# Antibody recognition of a bacterial SmtB homolog

Target, a homolog of the transcriptional repressor SmtB: MIISPELAAKDCCDEQETHPDLLARAIPDLPDEYEAGRLADLFKALADPTRVRIIAALLHTELCVDDLANLLDMSQSAISHQLRLLRNLHLVQFRRSGKHAFYRLVDDHVRDLFQRSREHLDC

Starting Fv, numbered sequentially along each chain: VH: QVQLQQPGAELVKPGASVKLSCKASGYTFTDSIMNWVKQRPGQGLEWIGNIIPSLGIAHYNEKFKNKATLTVDTSSSTAYMQLSSLTSDDSAVYYCANDLTGVYYWGQGTLVTVSA VL: DIVMTQAAPSVPVTPGESVSISCRSSKSIDEEFTDSELYWFLQRPGQSPQLLIYRISDRFSGVPDRFSGSGSGTAFTLRISRVEAEDVGVYYCLQEDGPPLTFGAGTKLELK

The predicted pose of the binder on its target:
Amino acid sequence: MIISPELAAKDCCDEQETHPDLLARAIPDLPDEYEAGRLADLFKALADPTRVRIIAALLHTELCVDDLANLLDMSQSAISHQLRLLRNLHLVQFRRSGKHAFYRLVDDHVRDLFQRSREHLDC
Amino acid sequence: QVQLQQPGAELVKPGASVKLSCKASGYTFTDSIMNWVKQRPGQGLEWIGNIIPSLGIAHYNEKFKNKATLTVDTSSSTAYMQLSSLTSDDSAVYYCANDLTGVYYWGQGTLVTVSA
Amino acid sequence: DIVMTQAAPSVPVTPGESVSISCRSSKSIDEEFTDSELYWFLQRPGQSPQLLIYRISDRFSGVPDRFSGSGSGTAFTLRISRVEAEDVGVYYCLQEDGPPLTFGAGTKLELK
Repeated sequence: MIISPELAAKDCCDEQETHPDLLARAIPDLPDEYEAGRLADLFKALADPTRVRIIAALLHTELCVDDLANLLDMSQSAISHQLRLLRNLHLVQFRRSGKHAFYRLVDDHVRDLFQRSREHLDC
Repeated sequence: QVQLQQPGAELVKPGASVKLSCKASGYTFTDSIMNWVKQRPGQGLEWIGNIIPSLGIAHYNEKFKNKATLTVDTSSSTAYMQLSSLTSDDSAVYYCANDLTGVYYWGQGTLVTVSA
Repeated sequence: DIVMTQAAPSVPVTPGESVSISCRSSKSIDEEFTDSELYWFLQRPGQSPQLLIYRISDRFSGVPDRFSGSGSGTAFTLRISRVEAEDVGVYYCLQEDGPPLTFGAGTKLELK
């Protein structure tokens, strides 16, 4: 059984050449494995509908657990759990005022990421 | 009732690795953050790191980032800490401590002894 | 790292006395827009630590009201009124404001 000429010709590697000028344009923005892992963890933290709704509720105001529970129609315990996770992930912070803890996003970067993502979905 | 079950003791040789377990019961395992704490004999408490079981995301004290690896198995409600390249400095009691919405519950600790 | 300092390594006490245990942070941890999570734990001889106080001043369920926590900024105090024999052990503070989480070195409460 003779192998066809077309199969032998498909072993050519012309399409495997690298492009140094294009690679040079990519390298400045390439994160190392450690940074890539941290970025991946950030996206994993946001990959939950409940956490997305909490972040959306905090875009322009601060709210306590009772406010969030009422707004999102969830139990206080469920909201407290999610806020604890978001705090551990450094996405929210709180201040105490009397018996309430008022939560807000830690900075504008979290807000901007959420809003850029929302804009993308409208494309 | 919240319970964290840890083996009582581990005897290991220098240079080896050990994987410590912490089995949780009495609450929903994925509703908490699991912490690990080191205590050398007669000494104080030192935070190693924590892990979010629902996400598998761990944070480490810089001192331990090349020593400890935190993992979870949500199907068995068990948290694990692997300690690598063991030396006599690693001989200590290791606690798991569950952060359940700001309340800490502690295991009984595992005594790790590193001896030739 | 935030260093937590418990200046007294031990405090001798007679049953019935009141005592205060101090914990100081190297950085203010009870300011506007910071997470102010400060804990107190008791480790009795031969036991694992147990939670006494969270959020600076909130007693955990089952902790007697003779234990109270207070403080702000860099200075925090655990007060024990009418000390009992079962209160002997090592008291640790823990800050959860910034990673890494850090404990104080402990203050041993001893009966005279």

Every structure and outcome here is a computed prediction, with no laboratory measurement behind it.

## The target's strand and the helix beside it

Applied to the starting design, VH A58T with VL F33W is predicted to favor binding. In CDR-L1, VL Phe33 rests on target Arg104 and makes a backbone hydrogen bond to Gln93. Tryptophan gives up that bond but spreads across target Glu62, Gln93 to Arg95, and Phe102 to Arg104. The wider contact may help, although VH position 58, away from the target, changes too. This mutant becomes the current lead.

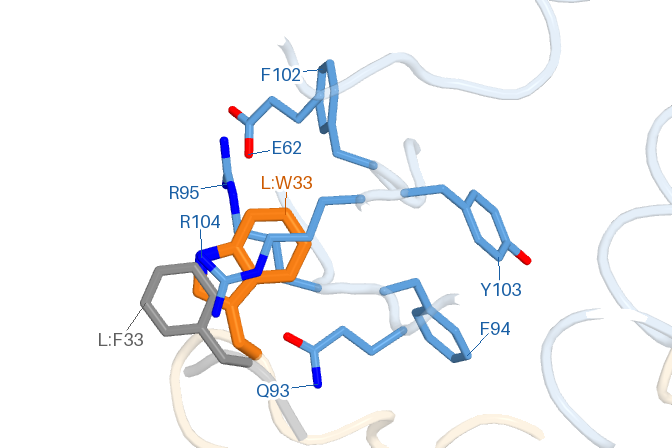
VL F33W beside target Gln93, Phe94, Arg95 and Arg104, with the old side chain gray, the new one orange and target residues blue. Each close-up shows one of several predicted models, with close polar atoms joined by dashes; the description keeps to bonds found in a majority of the models.

The predicted affinity class for VH G56D and T101L with VL L38R and R55H is improved. In CDR-H3, leucine extends threonine's packing from target His81 to Ser80. In CDR-L2, VL His55 bonds to and packs against target Arg96, plausibly a better neighbor for it than another arginine. VH Asp56 only grazes target Lys44, and VL Arg38 has no lasting contact. All four edits enter the current lead, with no credit assignable to any one.

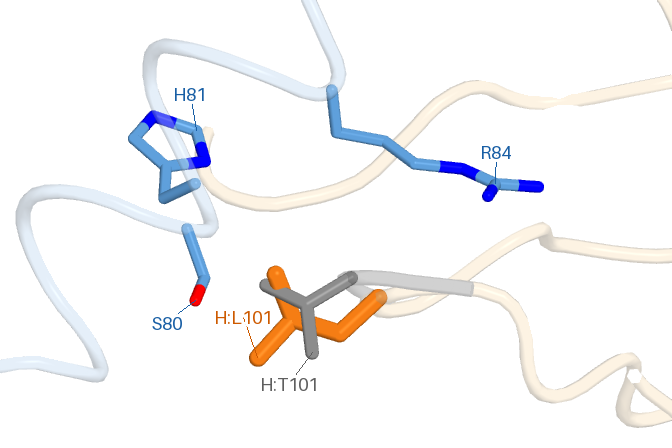
VH T101L beside target Ser80, His81 and Arg84.

VH L101G with VL D35P seems, in the model, to diminish affinity. Glycine has no side chain to cover target Ser80 and His81. Proline removes VL Asp35's salt bridge and backbone hydrogen bond to target Arg87, along with its packing on Gln93 and Phe94. Either loss could account for the result, and neither edit is kept.

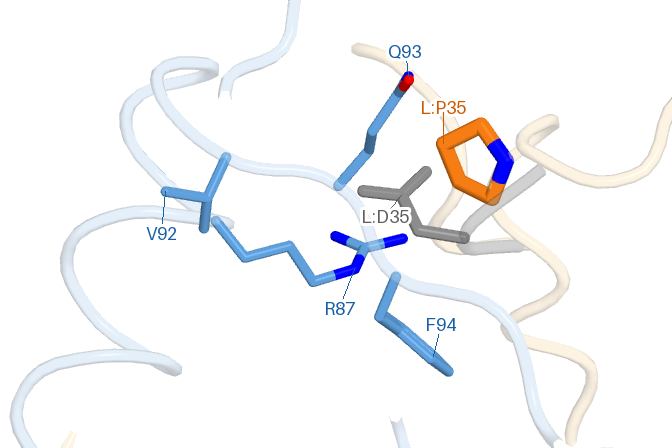
VL D35P beside target Arg87, Gln93 and Phe94.

Computationally, the binder carrying VL W33Q and Y39N binds favorably compared with the current lead. Glutamine exchanges tryptophan's broad footprint for packing on target Arg96, while VL position 39 loses its hydrogen bond to target Arg84. Nearby, VL Glu32 gains a backbone-to-backbone bond with target Arg96, and a salt bridge to target Arg87 passes from VL Glu96 to VL Glu37. Better seating of CDR-L1 may outweigh the lost surface. This mutant becomes the current lead.

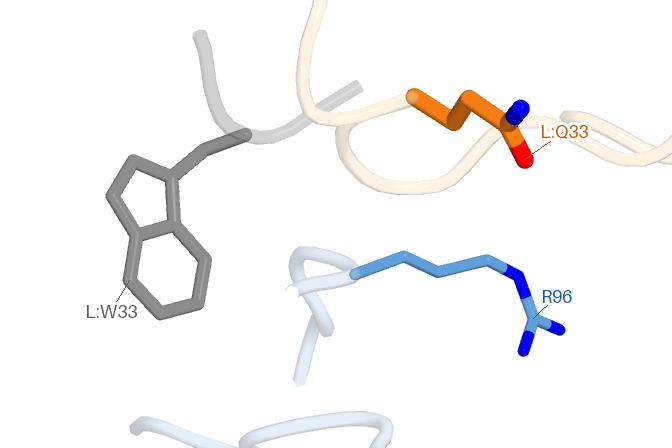
VL W33Q near target Arg96, with the old binder laid onto the new pose.

## The target's arginines and the light-chain loops

In the modelled complex, VL E32W with E37W is a strongly affinity-reducing change. VL Glu32 pairs with target Arg95 and bonds to the Arg96 backbone, while VL Glu37 bridges target Arg84 and Arg87. Both tryptophans pack extensively but forfeit these interactions, suggesting that bulk cannot replace charge pairing here. The current lead stands.

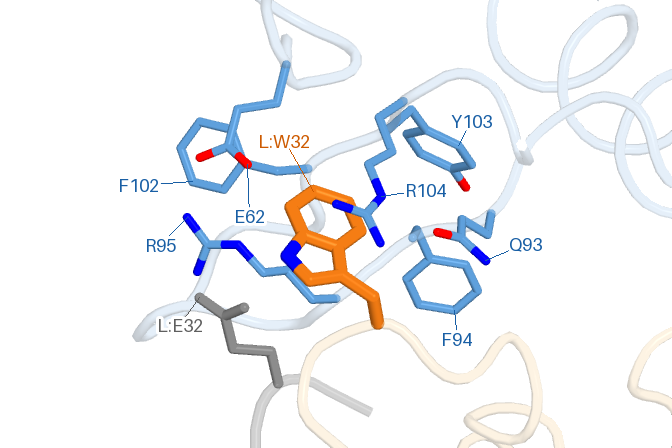
VL E32W beside target Gln93, Phe94, Arg95 and Arg104, with the old binder laid onto the new pose.

Applied to the current lead, VH L101I with VL S36L, D97T and G98N is predicted to disfavor binding strongly. Isoleucine still covers target Ser80 and His81, VL Leu36 reaches target Arg96, and VL Thr97 gains a backbone bond to target Arg87. However, VL Glu32 loses its salt bridge to target Arg95. That may contribute, but the contacts do not fully explain so large a decline. The mutant is set aside.

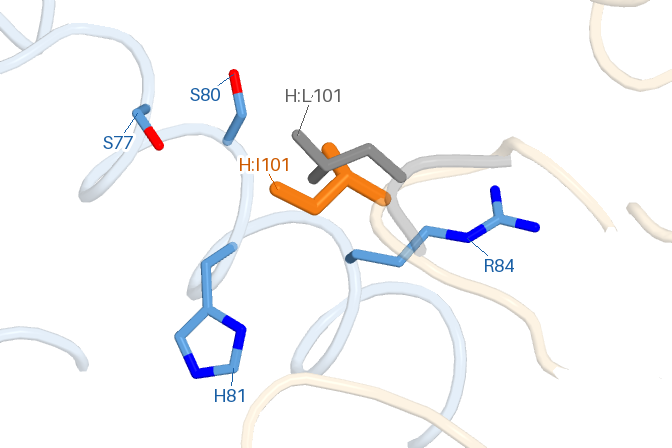
VH L101I beside target Ser77, Ser80, His81 and Arg84.

For VL Q33R with P99V, the predicted affinity class is compromised. VL position 33 leaves target Arg96 and merely brushes Gln93, while VL Val99 hardly reaches target His90. VL Asp97 gains a salt bridge to target Arg87, but VL Glu32 again loses target Arg95. An added positive charge may sit poorly beside this basic strand. Neither edit is retained.

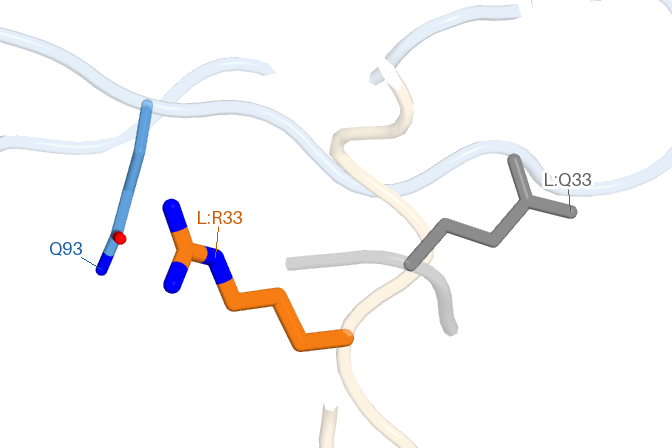
VL Q33R near target Gln93, with the old binder laid onto the new pose.

VH D31V and N50D with VL T34P and E37D seem, by prediction, to diminish affinity sharply. VH Val31 preserves the contacts with target His81, and VH Asp50 gains a hydrogen bond to target Asn88. The shorter VL Asp37 pairs with target Arg87 and Arg96 but abandons Arg84. VL Pro34 touches little, and the backbone bonds from VL Glu32 to target Arg96 and VL Asp35 to target Arg87 disappear. A disturbed CDR-L1 is a plausible cause, and the current lead is unchanged.

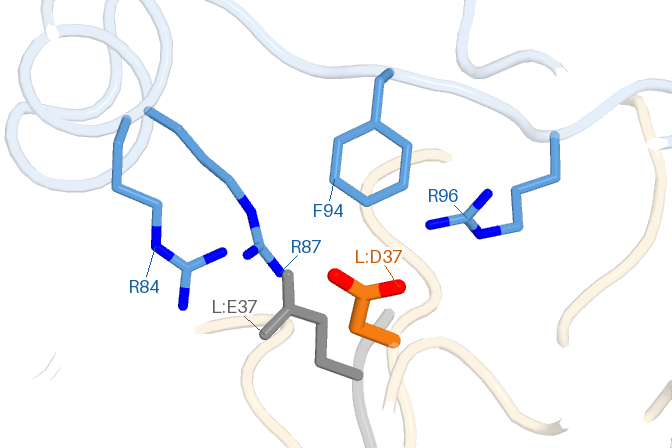
VL E37D among target Arg84, Arg87, Phe94 and Arg96.

## The helical face and its border with the strand

Computationally, the binder carrying VH D31T and I57Y binds far less favorably than the current lead. In CDR-H1, threonine keeps aspartate's packing and backbone bond at target His81. In CDR-H2, tyrosine retains isoleucine's contacts with target Asp41 and Leu89 but loses Lys44. These modest differences leave the size of the effect unexplained. Both edits are dropped.

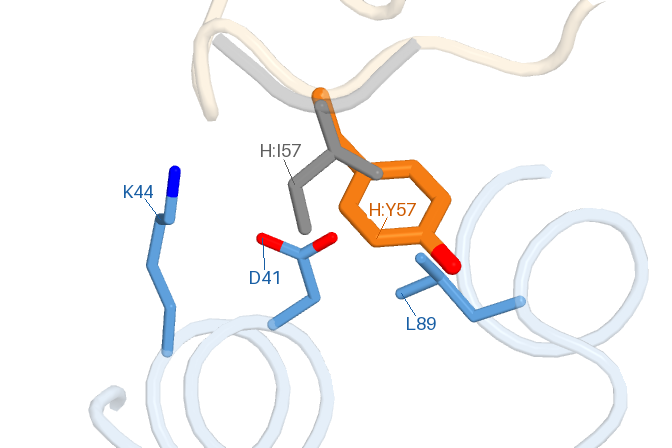
VH I57Y beside target Asp41, Lys44 and Leu89.

For the predicted complex, VH D99A with VL T34D is a strongly affinity-reducing change. Alanine removes the salt bridge from CDR-H3 to target Arg84, and nearby VH Leu101 loses target Ser80 and His81. VL position 34 only skims the target's strand with either residue. VH Asp99 may therefore help position its loop, though its edit is not tested alone. The current lead remains.

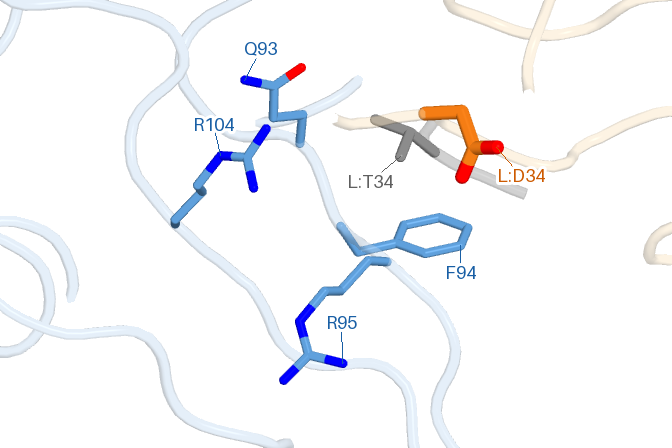
VL T34D near target Gln93, Phe94, Arg95 and Arg104.

Applied to the current lead, VH I33V with I52Y is expected to disfavor binding markedly. Both isoleucines pack against target Leu85 and Asn88. The smaller valine loses Leu85 and scarcely meets Asn88. Tyrosine keeps its predecessor's partners and bonds to the target's Asn88 backbone, while VH Leu55 shifts from target Arg51 to Leu85. This largely nonpolar patch may be sensitive to side-chain shape. The mutant is not kept.

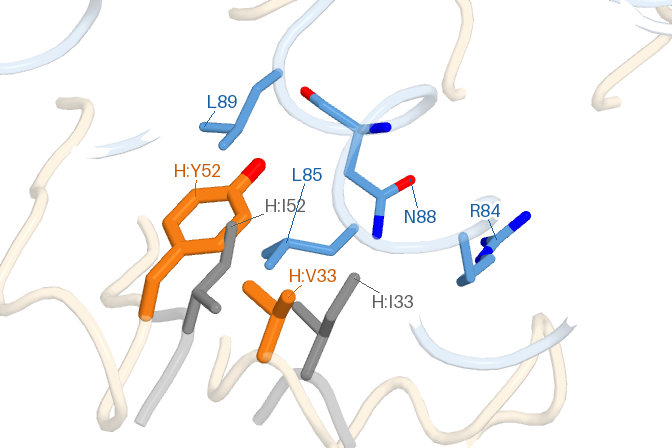
VH I52Y and I33V beside target Arg84, Leu85, Asn88 and Leu89.

## The flanks of the interface

With VL D35P and H55R, the computed affinity class is compromised. Proline packs on target Phe94 and Arg95 but loses aspartate's bonds to Arg87 and the Phe94 backbone. Arginine replaces histidine's hydrogen bond and packing with a like charge close to target Arg96. VL Glu32 also loses its salt bridge and backbone bond. Poorer charge matching is a likely explanation, and neither edit is carried forward.

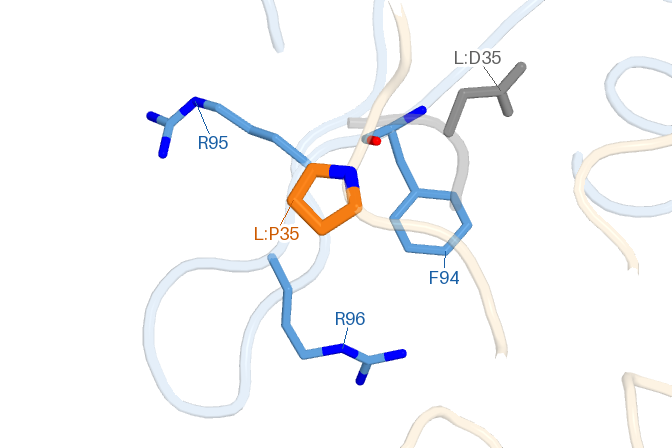
VL D35P near target Phe94, Arg95 and Arg96, with the old binder laid onto the new pose.

VH D31A, I57T and G102R with VL T34S seem, computationally, to diminish affinity greatly. The model cannot place this mutant reliably, so its new contacts are unknown. In the current lead, VH Asp31 meets target His81, VH Ile57 covers target Asp41, Lys44 and Leu89, and VH Gly102 lies near target Arg84. Arginine at that last position could bring crowding and repulsion, but this is conjecture. The edits are discarded.

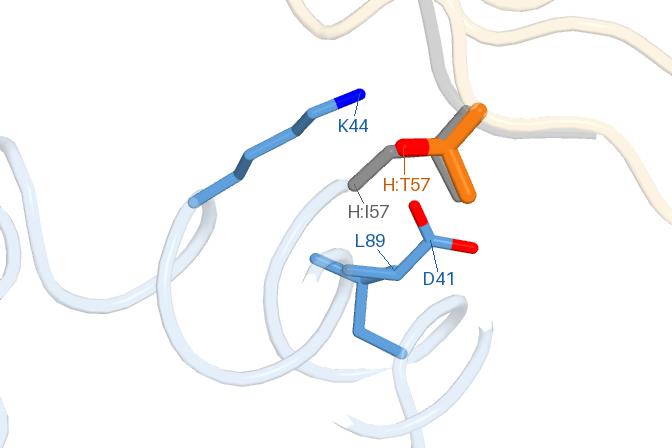
VH I57T with target Asp41, Lys44 and Leu89.

Computationally, the binder carrying VH I33F, L55W, I57Q and H59Y binds much less favorably than the current lead. Its placement is also too uncertain to interpret. The edits replace aliphatic side chains that pack on target Leu85, Arg51 and Leu89, among others, and a histidine that only grazes target Asn88 and Leu89. Larger rings and a polar glutamine may fit this surface poorly. The current lead stays.

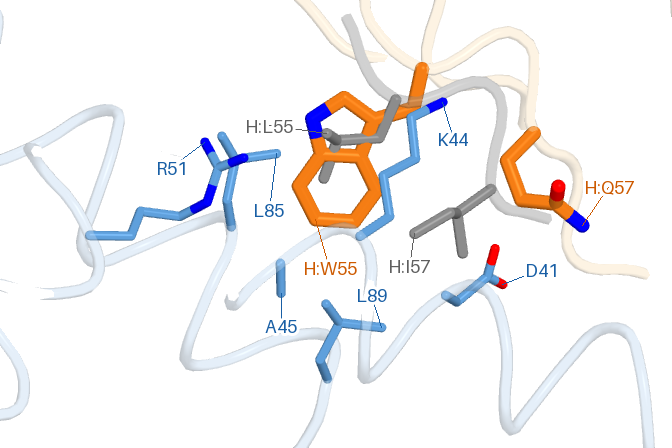
VH L55W and I57Q with target Asp41, Lys44, Arg51, Leu85 and Leu89.

In the modelled complex, VH I33V with VL E32Q is an affinity-reducing change. Valine keeps target Asn88 but again loses Leu85. Glutamine, similar to glutamate in size but uncharged, holds neither target Arg95 nor the Arg96 backbone. VH Asp31 also loses its backbone bond to target His81. Both edits may contribute, and neither is adopted.

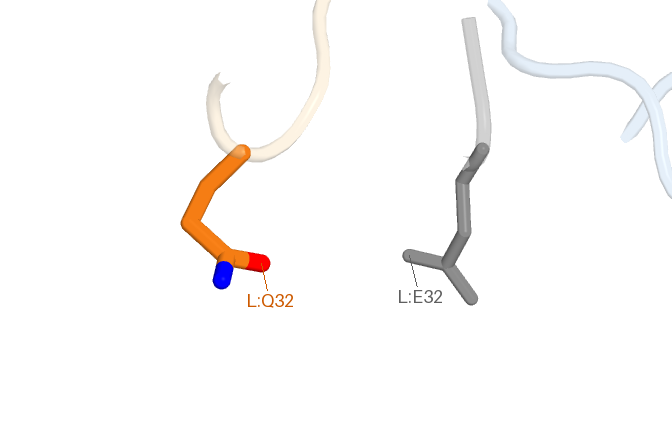
VL E32Q, with the old binder laid onto the new pose and no target residue close enough to draw.

## The whole interface

The best design is the fourth mutant, carrying VH G56D, A58T and T101L with VL F33Q, L38R, Y39N and R55H. Its interface is modelled confidently, and it is predicted to bind far better than the starting Fv.

Final Fv: VH: QVQLQQPGAELVKPGASVKLSCKASGYTFTDSIMNWVKQRPGQGLEWIGNIIPSLDITHYNEKFKNKATLTVDTSSSTAYMQLSSLTSDDSAVYYCANDLLGVYYWGQGTLVTVSA VL: DIVMTQAAPSVPVTPGESVSISCRSSKSIDEEQTDSERNWFLQRPGQSPQLLIYHISDRFSGVPDRFSGSGSGTAFTLRISRVEAEDVGVYYCLQEDGPPLTFGAGTKLELK

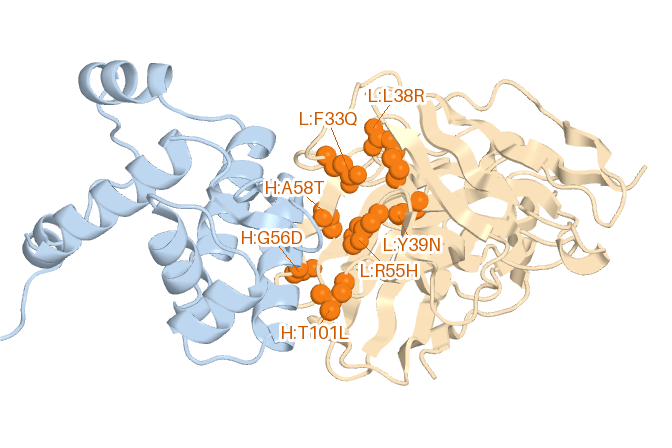
The final complex, with the target pale blue, the binder pale orange and side chains that differ from the start shown as orange spheres.

Because every mutant combines edits, preferences at individual positions remain inferences. Against the target's arginines, the predictions favor acidic side chains: VH Asp99 and VL Glu96 at Arg84, VL Glu37 at Arg84 and Arg87, VL Asp35 at Arg87, and VL Glu32 at Arg95. They also favor a CDR-L1 that bonds to the backbone of target Phe94 and Arg96, with polar VL Gln33 and His55 against Arg96.

On the target's helices, the predictions favor medium-sized aliphatic residues: VH Ile33 and Ile52 at Leu85 and Asn88, VH Leu55 at Arg51, VH Ile57 at Asp41, Lys44 and Leu89, and VH Leu101 at Ser80 and His81, where VH Asp31 adds a backbone bond. They argue against aromatic replacements in this heavy-chain patch, shortening VH Ile33, proline at VL position 35, and neutralizing the acidic partners or adding positive charge beside the target's arginines.